Designing a nanobody against Listeria UDP-N-acetylglucosamine kinase

Target sequence: MIQLDTKSRFSSNGVYTTTRRQLHEDIARHFLSGAQSQGMIAIILGGGSGAGKTSVATDIIGTKGFVVVDSDAIKEHIPEYSKFMQQHISTASDLVHEESTDIAKNLLHTAIQSRLSLIYDGTFANHNKYKRLISQLKQKQYTIQLIIIDVDISVAKRRVKARFAENQRYVPEEVVQKTNSAVAKNFIALKDSVDEYLILDNSLNGTSPTIIARKDKGCPPIVFNDYAYHFFLKKGRQF

Starting nanobody: DVQLQASGGGSVQAGGSLRLSCVASQNIRRFAFMGWYRQVPGSQRERVALITLSLKSYAGSVEGRFTISRDNAKNSIYLQMNNLKPEDSAVYYCRADRGQDYWGQGTQVTVSS

Computed backbone of the complex, before any changes:
């Protein structure tokens, strides 16, 4: 049985139905609540599924005062997503992906135009998307902080499998592997266009991430774990 | 081993100020995250302030009154606490994190009405 994605079901020529647009506004209001304009920090997270980006954002940094732009969290607010997950549809995430992306784009646009501090919880894998994001943030005078959570690919695959068993959210292994490499490639390409960055290793369960490298605003970078840093960069040069 | 030495606590009247200091035994740039927590007897420790790179983040109850800062040359972080209220009374702990949590021994802050 072929399931239509939710964008195809609820929009025509890129325009969502009136009722569906109200749902989008309600979702955006949820993510905008409590955000602050002072500081104008934009935190860009990097890492694929299984890296632990959301736990770093929520459990270590804290999200209070930020607009959290997280297309995966947005999927949880799309009513059809929970239905697909209960039905064990392996493509459930794909079926809501285009709609969640449209909601995330609108949320991001609103946050930047309102000069709100934000956390962008994507993968950092798409060069053109992130180059454009960094440009928009610079134009609005944000301080741009890139936090990359690196993880051993085998650990990422195990975590993704465990998550599917727990919450039925499927991510193909080839996507996990491809995204893991693309993050490193995009870091190499864009690291000089952000103000500061951290590269963290989150391969050990039960501990906080360890530091691989950092760059403070206005300072040269410091590498604390040469082996892990070169291994991370090597992922970006895989041919 | 990492050692964190917190100091600067004391007793003040409401509206007063205190400056807490936390000296690390290592270069503080080796920590991804540093911050201040506080604990009232019978409660869990709550985060007061966090510093990572240029980001400074505060609990809502202290926003605008407390300022976290860092001095890399002295391997120290600070918490400037202004306009203190009786509800700010607690033991204050500094924390540093780089995969393991490291905690200072705490310093008592007491604010009287």

The site on the kinase combines a hydrophobic patch (helix residues I60 and I61, strand residues I41, L198 and L200, and loop residue F66) with polar groups such as E196, R214 and D216 and the stretch from S208 to I211. Numbering runs sequentially along each chain, without an antibody scheme. All structures and effects on binding are computed from a model's assessment of the interface, and none is measured. Each candidate adds nanobody substitutions to the incumbent, the best design so far.

1. R30S/F33I/G99Q. In CDR1, R30 rests on target F224, and F33 on target I60, I61 and L200. In CDR3, G99 makes a backbone hydrogen bond with target P209. The predicted takeaway is that binding deteriorates sharply. No reliable pose emerges. Losing the ring at 33 or the flexibility at 99 could be responsible, but the effects cannot be separated.

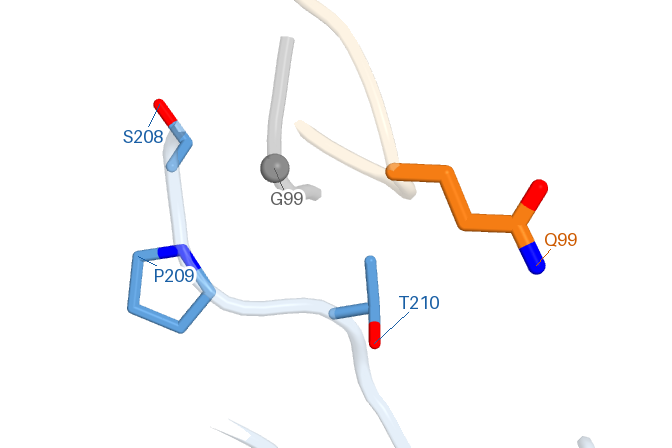
G99Q near target S208, P209 and T210, with the old side chain in gray, the new in orange and target residues in blue, as in all close-ups. Dashes in these pictures mark polar contacts in a single prediction; some don't hold up in repeat predictions, and the text doesn't count them.

2. L53D. This CDR2 leucine lies against target Q145, E196, Y197 and D216. Here is what aspartate does in the model: it greatly lowers affinity. The binder has no dependable placement. A likely reason is that a nonpolar contact gives way to a negative charge beside two target acids.

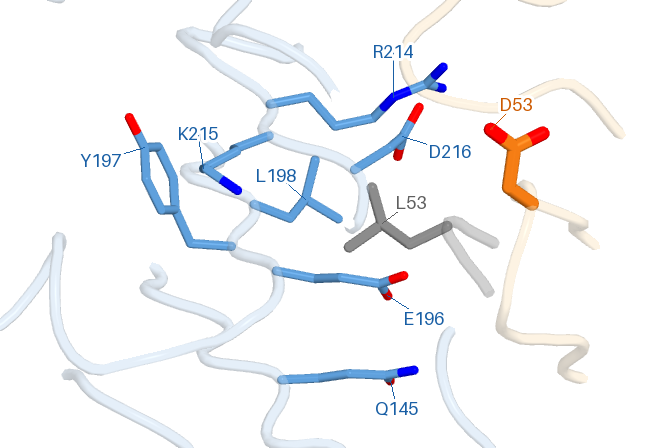
L53D among target Q145, E196, Y197 and D216.

3. F31S. F31, in CDR1, hydrogen-bonds to target R214 through its backbone. In this variant, predicted recognition of the target is far poorer than in the incumbent. The pose becomes uncertain. Serine has the same backbone groups, so that bond alone does not explain the loss; a bulky nonpolar side chain may help shape the loop.

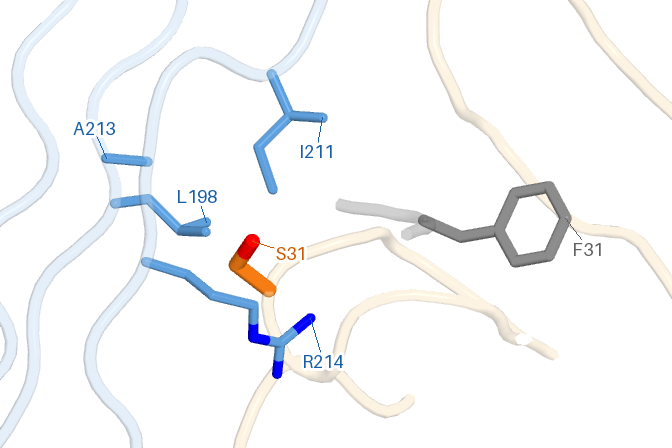
F31S laid onto the incumbent's pose, near target L198, I211 and R214.

4. D97N. The CDR3 aspartate hydrogen-bonds to target S208. With asparagine in place, the binder is predicted to underperform the incumbent. The S208 bond survives, but binder F33 leaves target L200, binder L53 leaves target D216, and framework R47 loses its bond to the backbone of target I60. This suggests that a conservative swap can shift the wider interface.

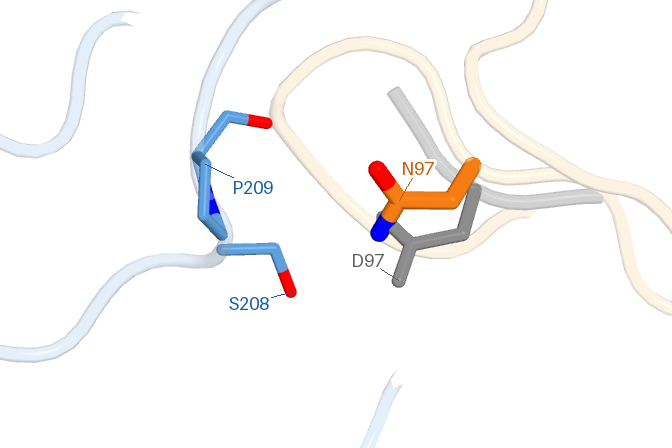
D97N beside target S208 and P209.

5. R29L. In CDR1, R29 touches target R214 and I222, and its backbone bonds to R214. The R29L variant probably binds more strongly, according to the model. Leucine keeps both interactions with R214 and gives up I222. It plausibly preserves useful packing while removing a positive charge next to the target's arginine. R29L joins the incumbent.

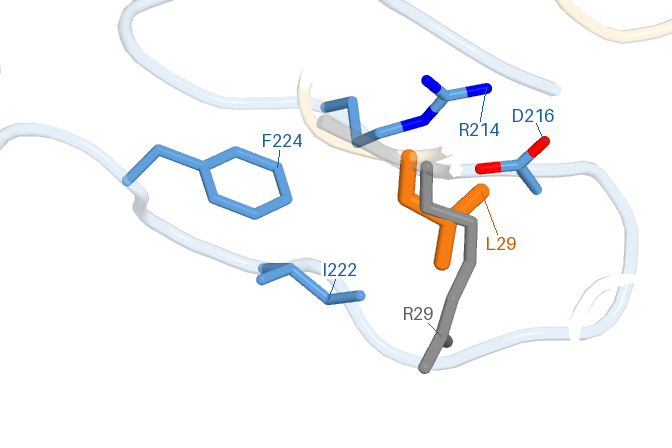
R29L near target R214, I222 and F224.

6. F31L/F33L/T52W. Binder F31 supplies the backbone bond to target R214, F33 covers target I60, I61 and L200, and T52 in CDR2 grazes target Q145 and L198. The takeaway from the model is that binding deteriorates severely. It finds no convincing pose. Smaller CDR1 side chains may leave gaps, or tryptophan may crowd the interface.

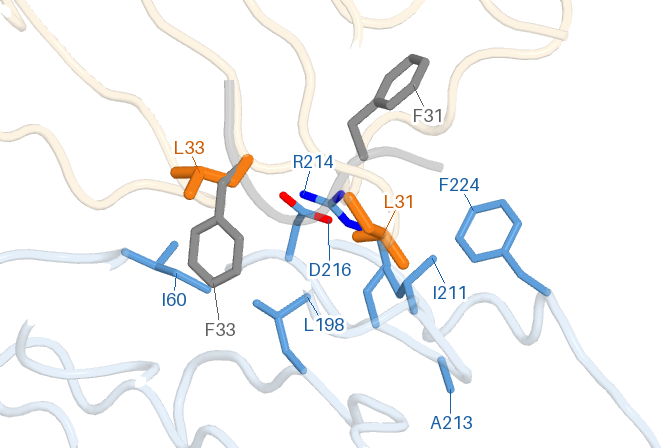
F33L and F31L laid onto the incumbent's pose, near target I60, L198 and R214.

7. F31A/L53F/Y58I. Binder F31 bonds to target R214, L53 sits against target Q145, E196 to L198 and D216, and Y58 in CDR2 only brushes target Q38. Together, these substitutions lower predicted affinity a great deal. The complex has no trustworthy arrangement. Alanine at 31 may repeat serine's problem, although the other substitutions could contribute.

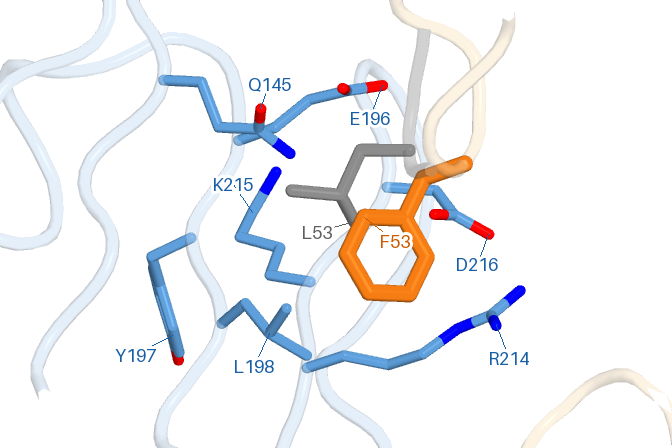
L53F among target Q145, E196, Y197, L198 and D216.

8. A32P/S54G/L55Y. A32 in CDR1 lightly touches target L198 and L200. In CDR2, S54 bonds to target E196 through both backbone and side chain, while L55 rests on target I41 and F66. Modelled recognition is much poorer than in the incumbent.

Proline packs against target L198, L200 and I211, and glycine keeps only the backbone bond. Tyrosine meets target I43, I61 and F66 and bonds to the backbone of G62. Binder S57 gains a bond to the backbone of target I61, but binder R47 loses its own, F31 releases target R214, and L53 leaves target D216. The new contacts apparently fail to repay those displaced.

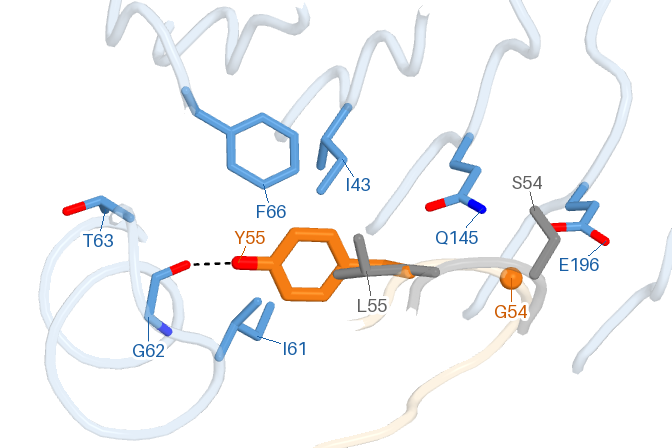
L55Y and S54G near target I43, I61, G62, F66 and E196.

9. L29F. The CDR1 leucine lies against target R214 and bonds to it through the backbone. With phenylalanine in place, the binder is expected to underperform the incumbent by a wide margin. No credible pose is found. Since arginine and leucine both fit, the broad, rigid ring may be the obstacle.

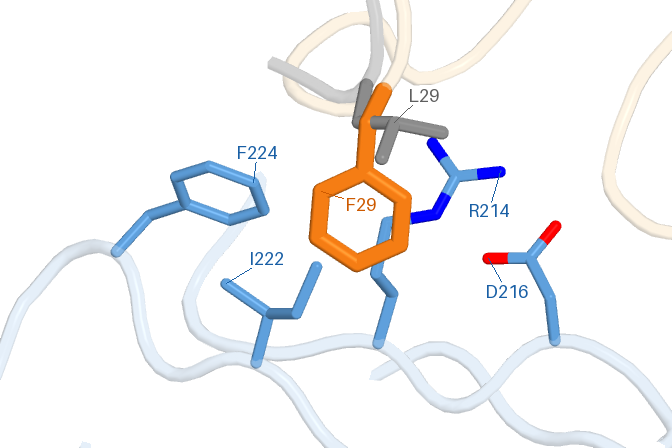
L29F laid onto the incumbent's pose, near target R214, I222 and F224.

10. R30S/Y58I/R98E. Binder R30 rests on target F224, Y58 skims target Q38, and R98 in CDR3 barely reaches target P209 and T210. The prediction is that this variant probably binds more strongly. Serine still touches F224, and isoleucine has no stable contact. Glutamate packs against target T210 and I211 and bonds to the I211 backbone, while binder G99 regains its backbone bond with target P209. Better seating of CDR3 is a plausible cause, though no substitution is isolated. All three are carried forward.

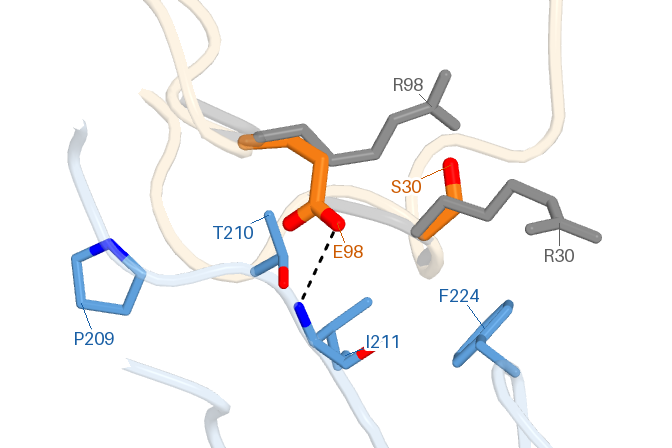
R98E and R30S near target P209, T210, I211 and F224.

11. A32G/L55Y/E98G. Binder A32 touches target L198, L55 meets target I41 and F66, and E98 holds target T210 and I211. The computed takeaway is that binding deteriorates steeply. The pose is unresolved. The glycines remove contacting side chains and may loosen their loops; tyrosine at 55 is also suspect, as in candidate 8.

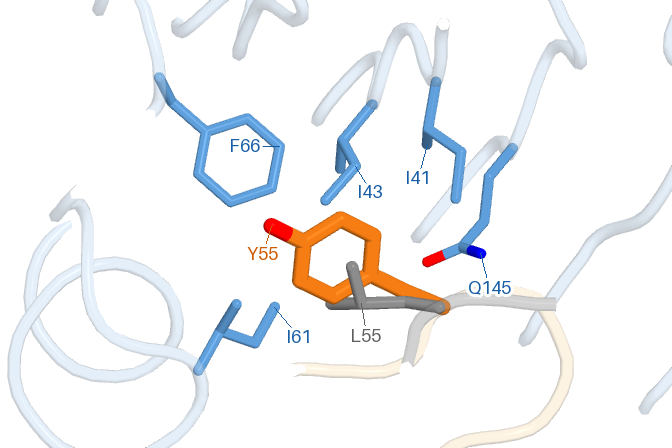
L55Y laid onto the incumbent's pose, near target I41, I43, I61 and F66.

12. N27V/T52Y. N27 in CDR1 only grazes target F224, as T52 in CDR2 does target Q145 and L198. What this pair does to predicted affinity is lower it drastically. The model cannot place the binder reliably. Such faint original contacts explain little, but candidate 6 also put an aromatic at 52, so space there may be limited.

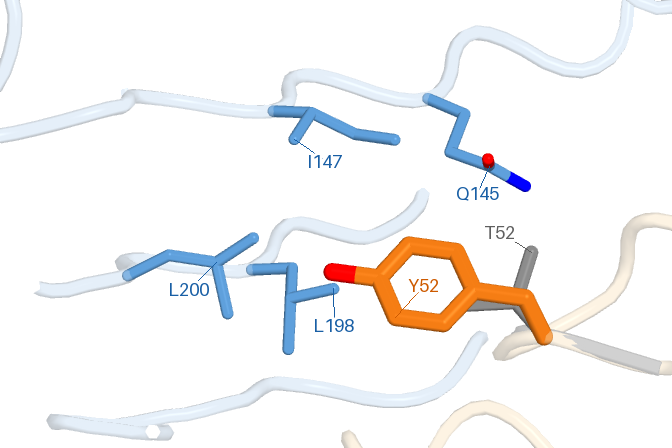
T52Y laid onto the incumbent's pose, near target Q145, L198 and L200.

13. S57K/D97L. S57 in CDR2 has no lasting target contact, and D97 in CDR3 bonds to target S208. In this variant, predicted recognition is improved over the incumbent. Lysine bonds to the backbone of target I61, G62 and K64 and lies against I61 and F66, a good use of its charged tip and nonpolar stem. Leucine exchanges the hydrogen bond for packing on target I60 and S208, which asparagine did not offer. Either or both may explain the gain, and both are kept.

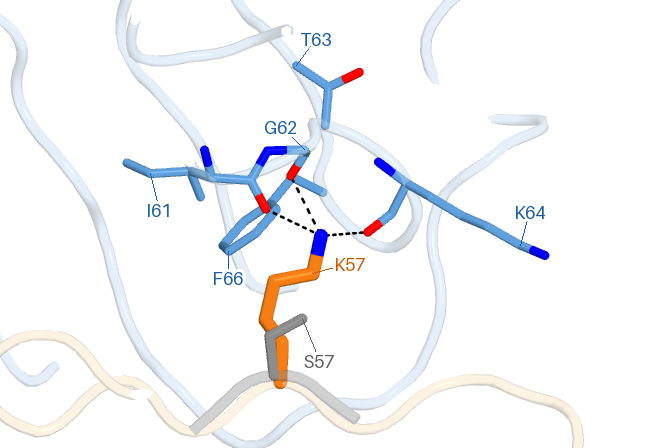
S57K beside target I61, G62, K64 and F66.

14. F31I/Q100I. Both original residues make backbone bonds, F31 in CDR1 to target R214 and Q100 in CDR3 to target S208. With these isoleucines in place, the binder roughly matches the incumbent in predicted binding. Binder I31 barely reaches R214, I100 has no persistent contact, and binder A32 leaves target L198. Those contacts seem dispensable here, and position 31 may need nonpolar bulk more than a ring. The incumbent stays.

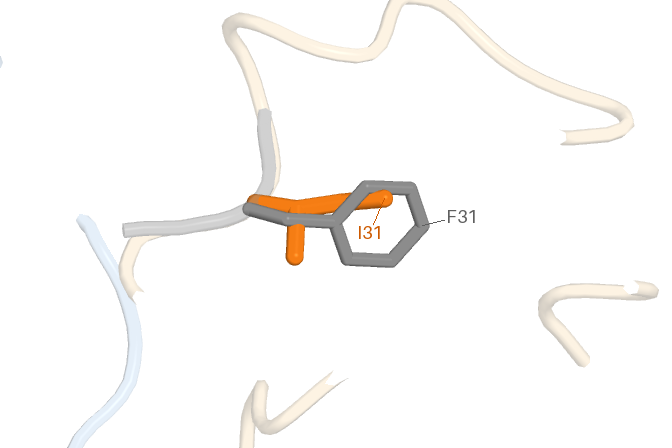
F31I, with no target residue close enough to be drawn.

15. L50N/L53I/G99H. In CDR2, L50 rests on target I61, and L53 on target Q145, E196 to L198 and D216. In CDR3, G99 makes backbone bonds with target S208 and P209. By the model's estimate, this variant probably binds far less strongly.

Asparagine only skims target I60 and I61, while isoleucine retains leucine's partners and adds target I147. Histidine keeps a backbone bond to S208 and touches target T210, but loses P209. Binder F31, A32 and F33 also lose target R214, L198 and I61, respectively. Weaker coverage of the hydrophobic patch and a disturbed CDR3 are both plausible causes.

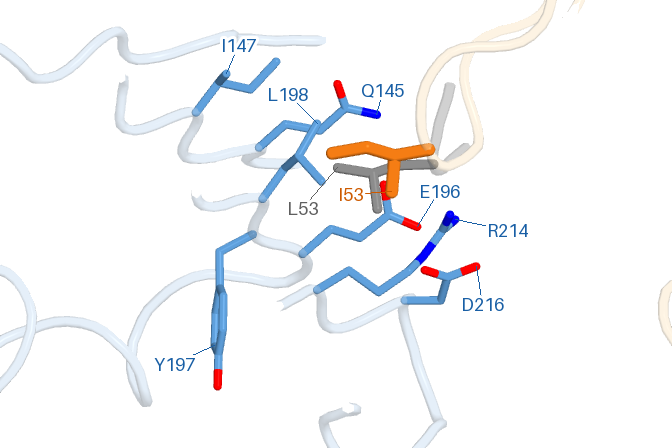
L53I among target Q145, I147, E196, Y197 and L198.

The best design overall is candidate 13, carrying R29L/R30S/S57K/Y58I/D97L/R98E. Its modelled interface is confident, and its predicted binding is far better than that of the starting nanobody.

Final sequence: DVQLQASGGGSVQAGGSLRLSCVASQNILSFAFMGWYRQVPGSQRERVALITLSLKKIAGSVEGRFTISRDNAKNSIYLQMNNLKPEDSAVYYCRALEGQDYWGQGTQVTVSS

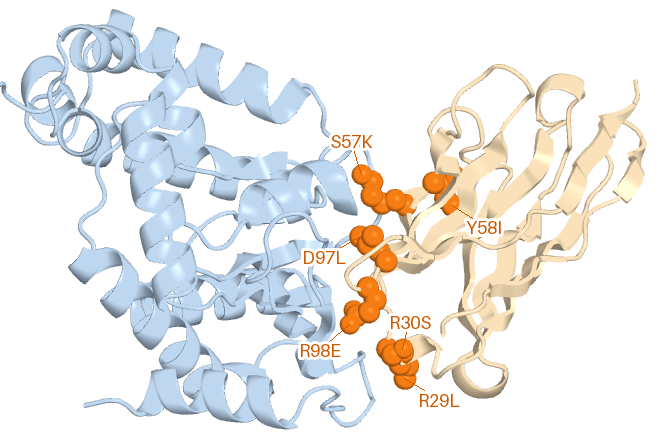
The final complex, with the target in pale blue, the binder in pale orange and side chains that differ from the start as orange spheres.

The predictions favor a binder that covers target I60, I61 and F66 with nonpolar side chains, here F33, L50, L55 and L97. They also favor leucine at binder 29 against target R214, leucine at 53 beside target E196 and Y197, and nonpolar bulk at 31. Polar contacts complete the interface: binder R47, K57, E98 and G99 bond to the target's backbone, S54 to target E196, and framework R70 pairs with target D216. K57, L97 and E98 are supported only in combination with other substitutions.

The clearest things to avoid are aspartate at binder 53, serine at 31, phenylalanine at 29 and, less severely, asparagine at 97. Aromatics at 52, tyrosine at 55 and replacements for F33 or G99 also accompany poor predictions, though none is tested alone.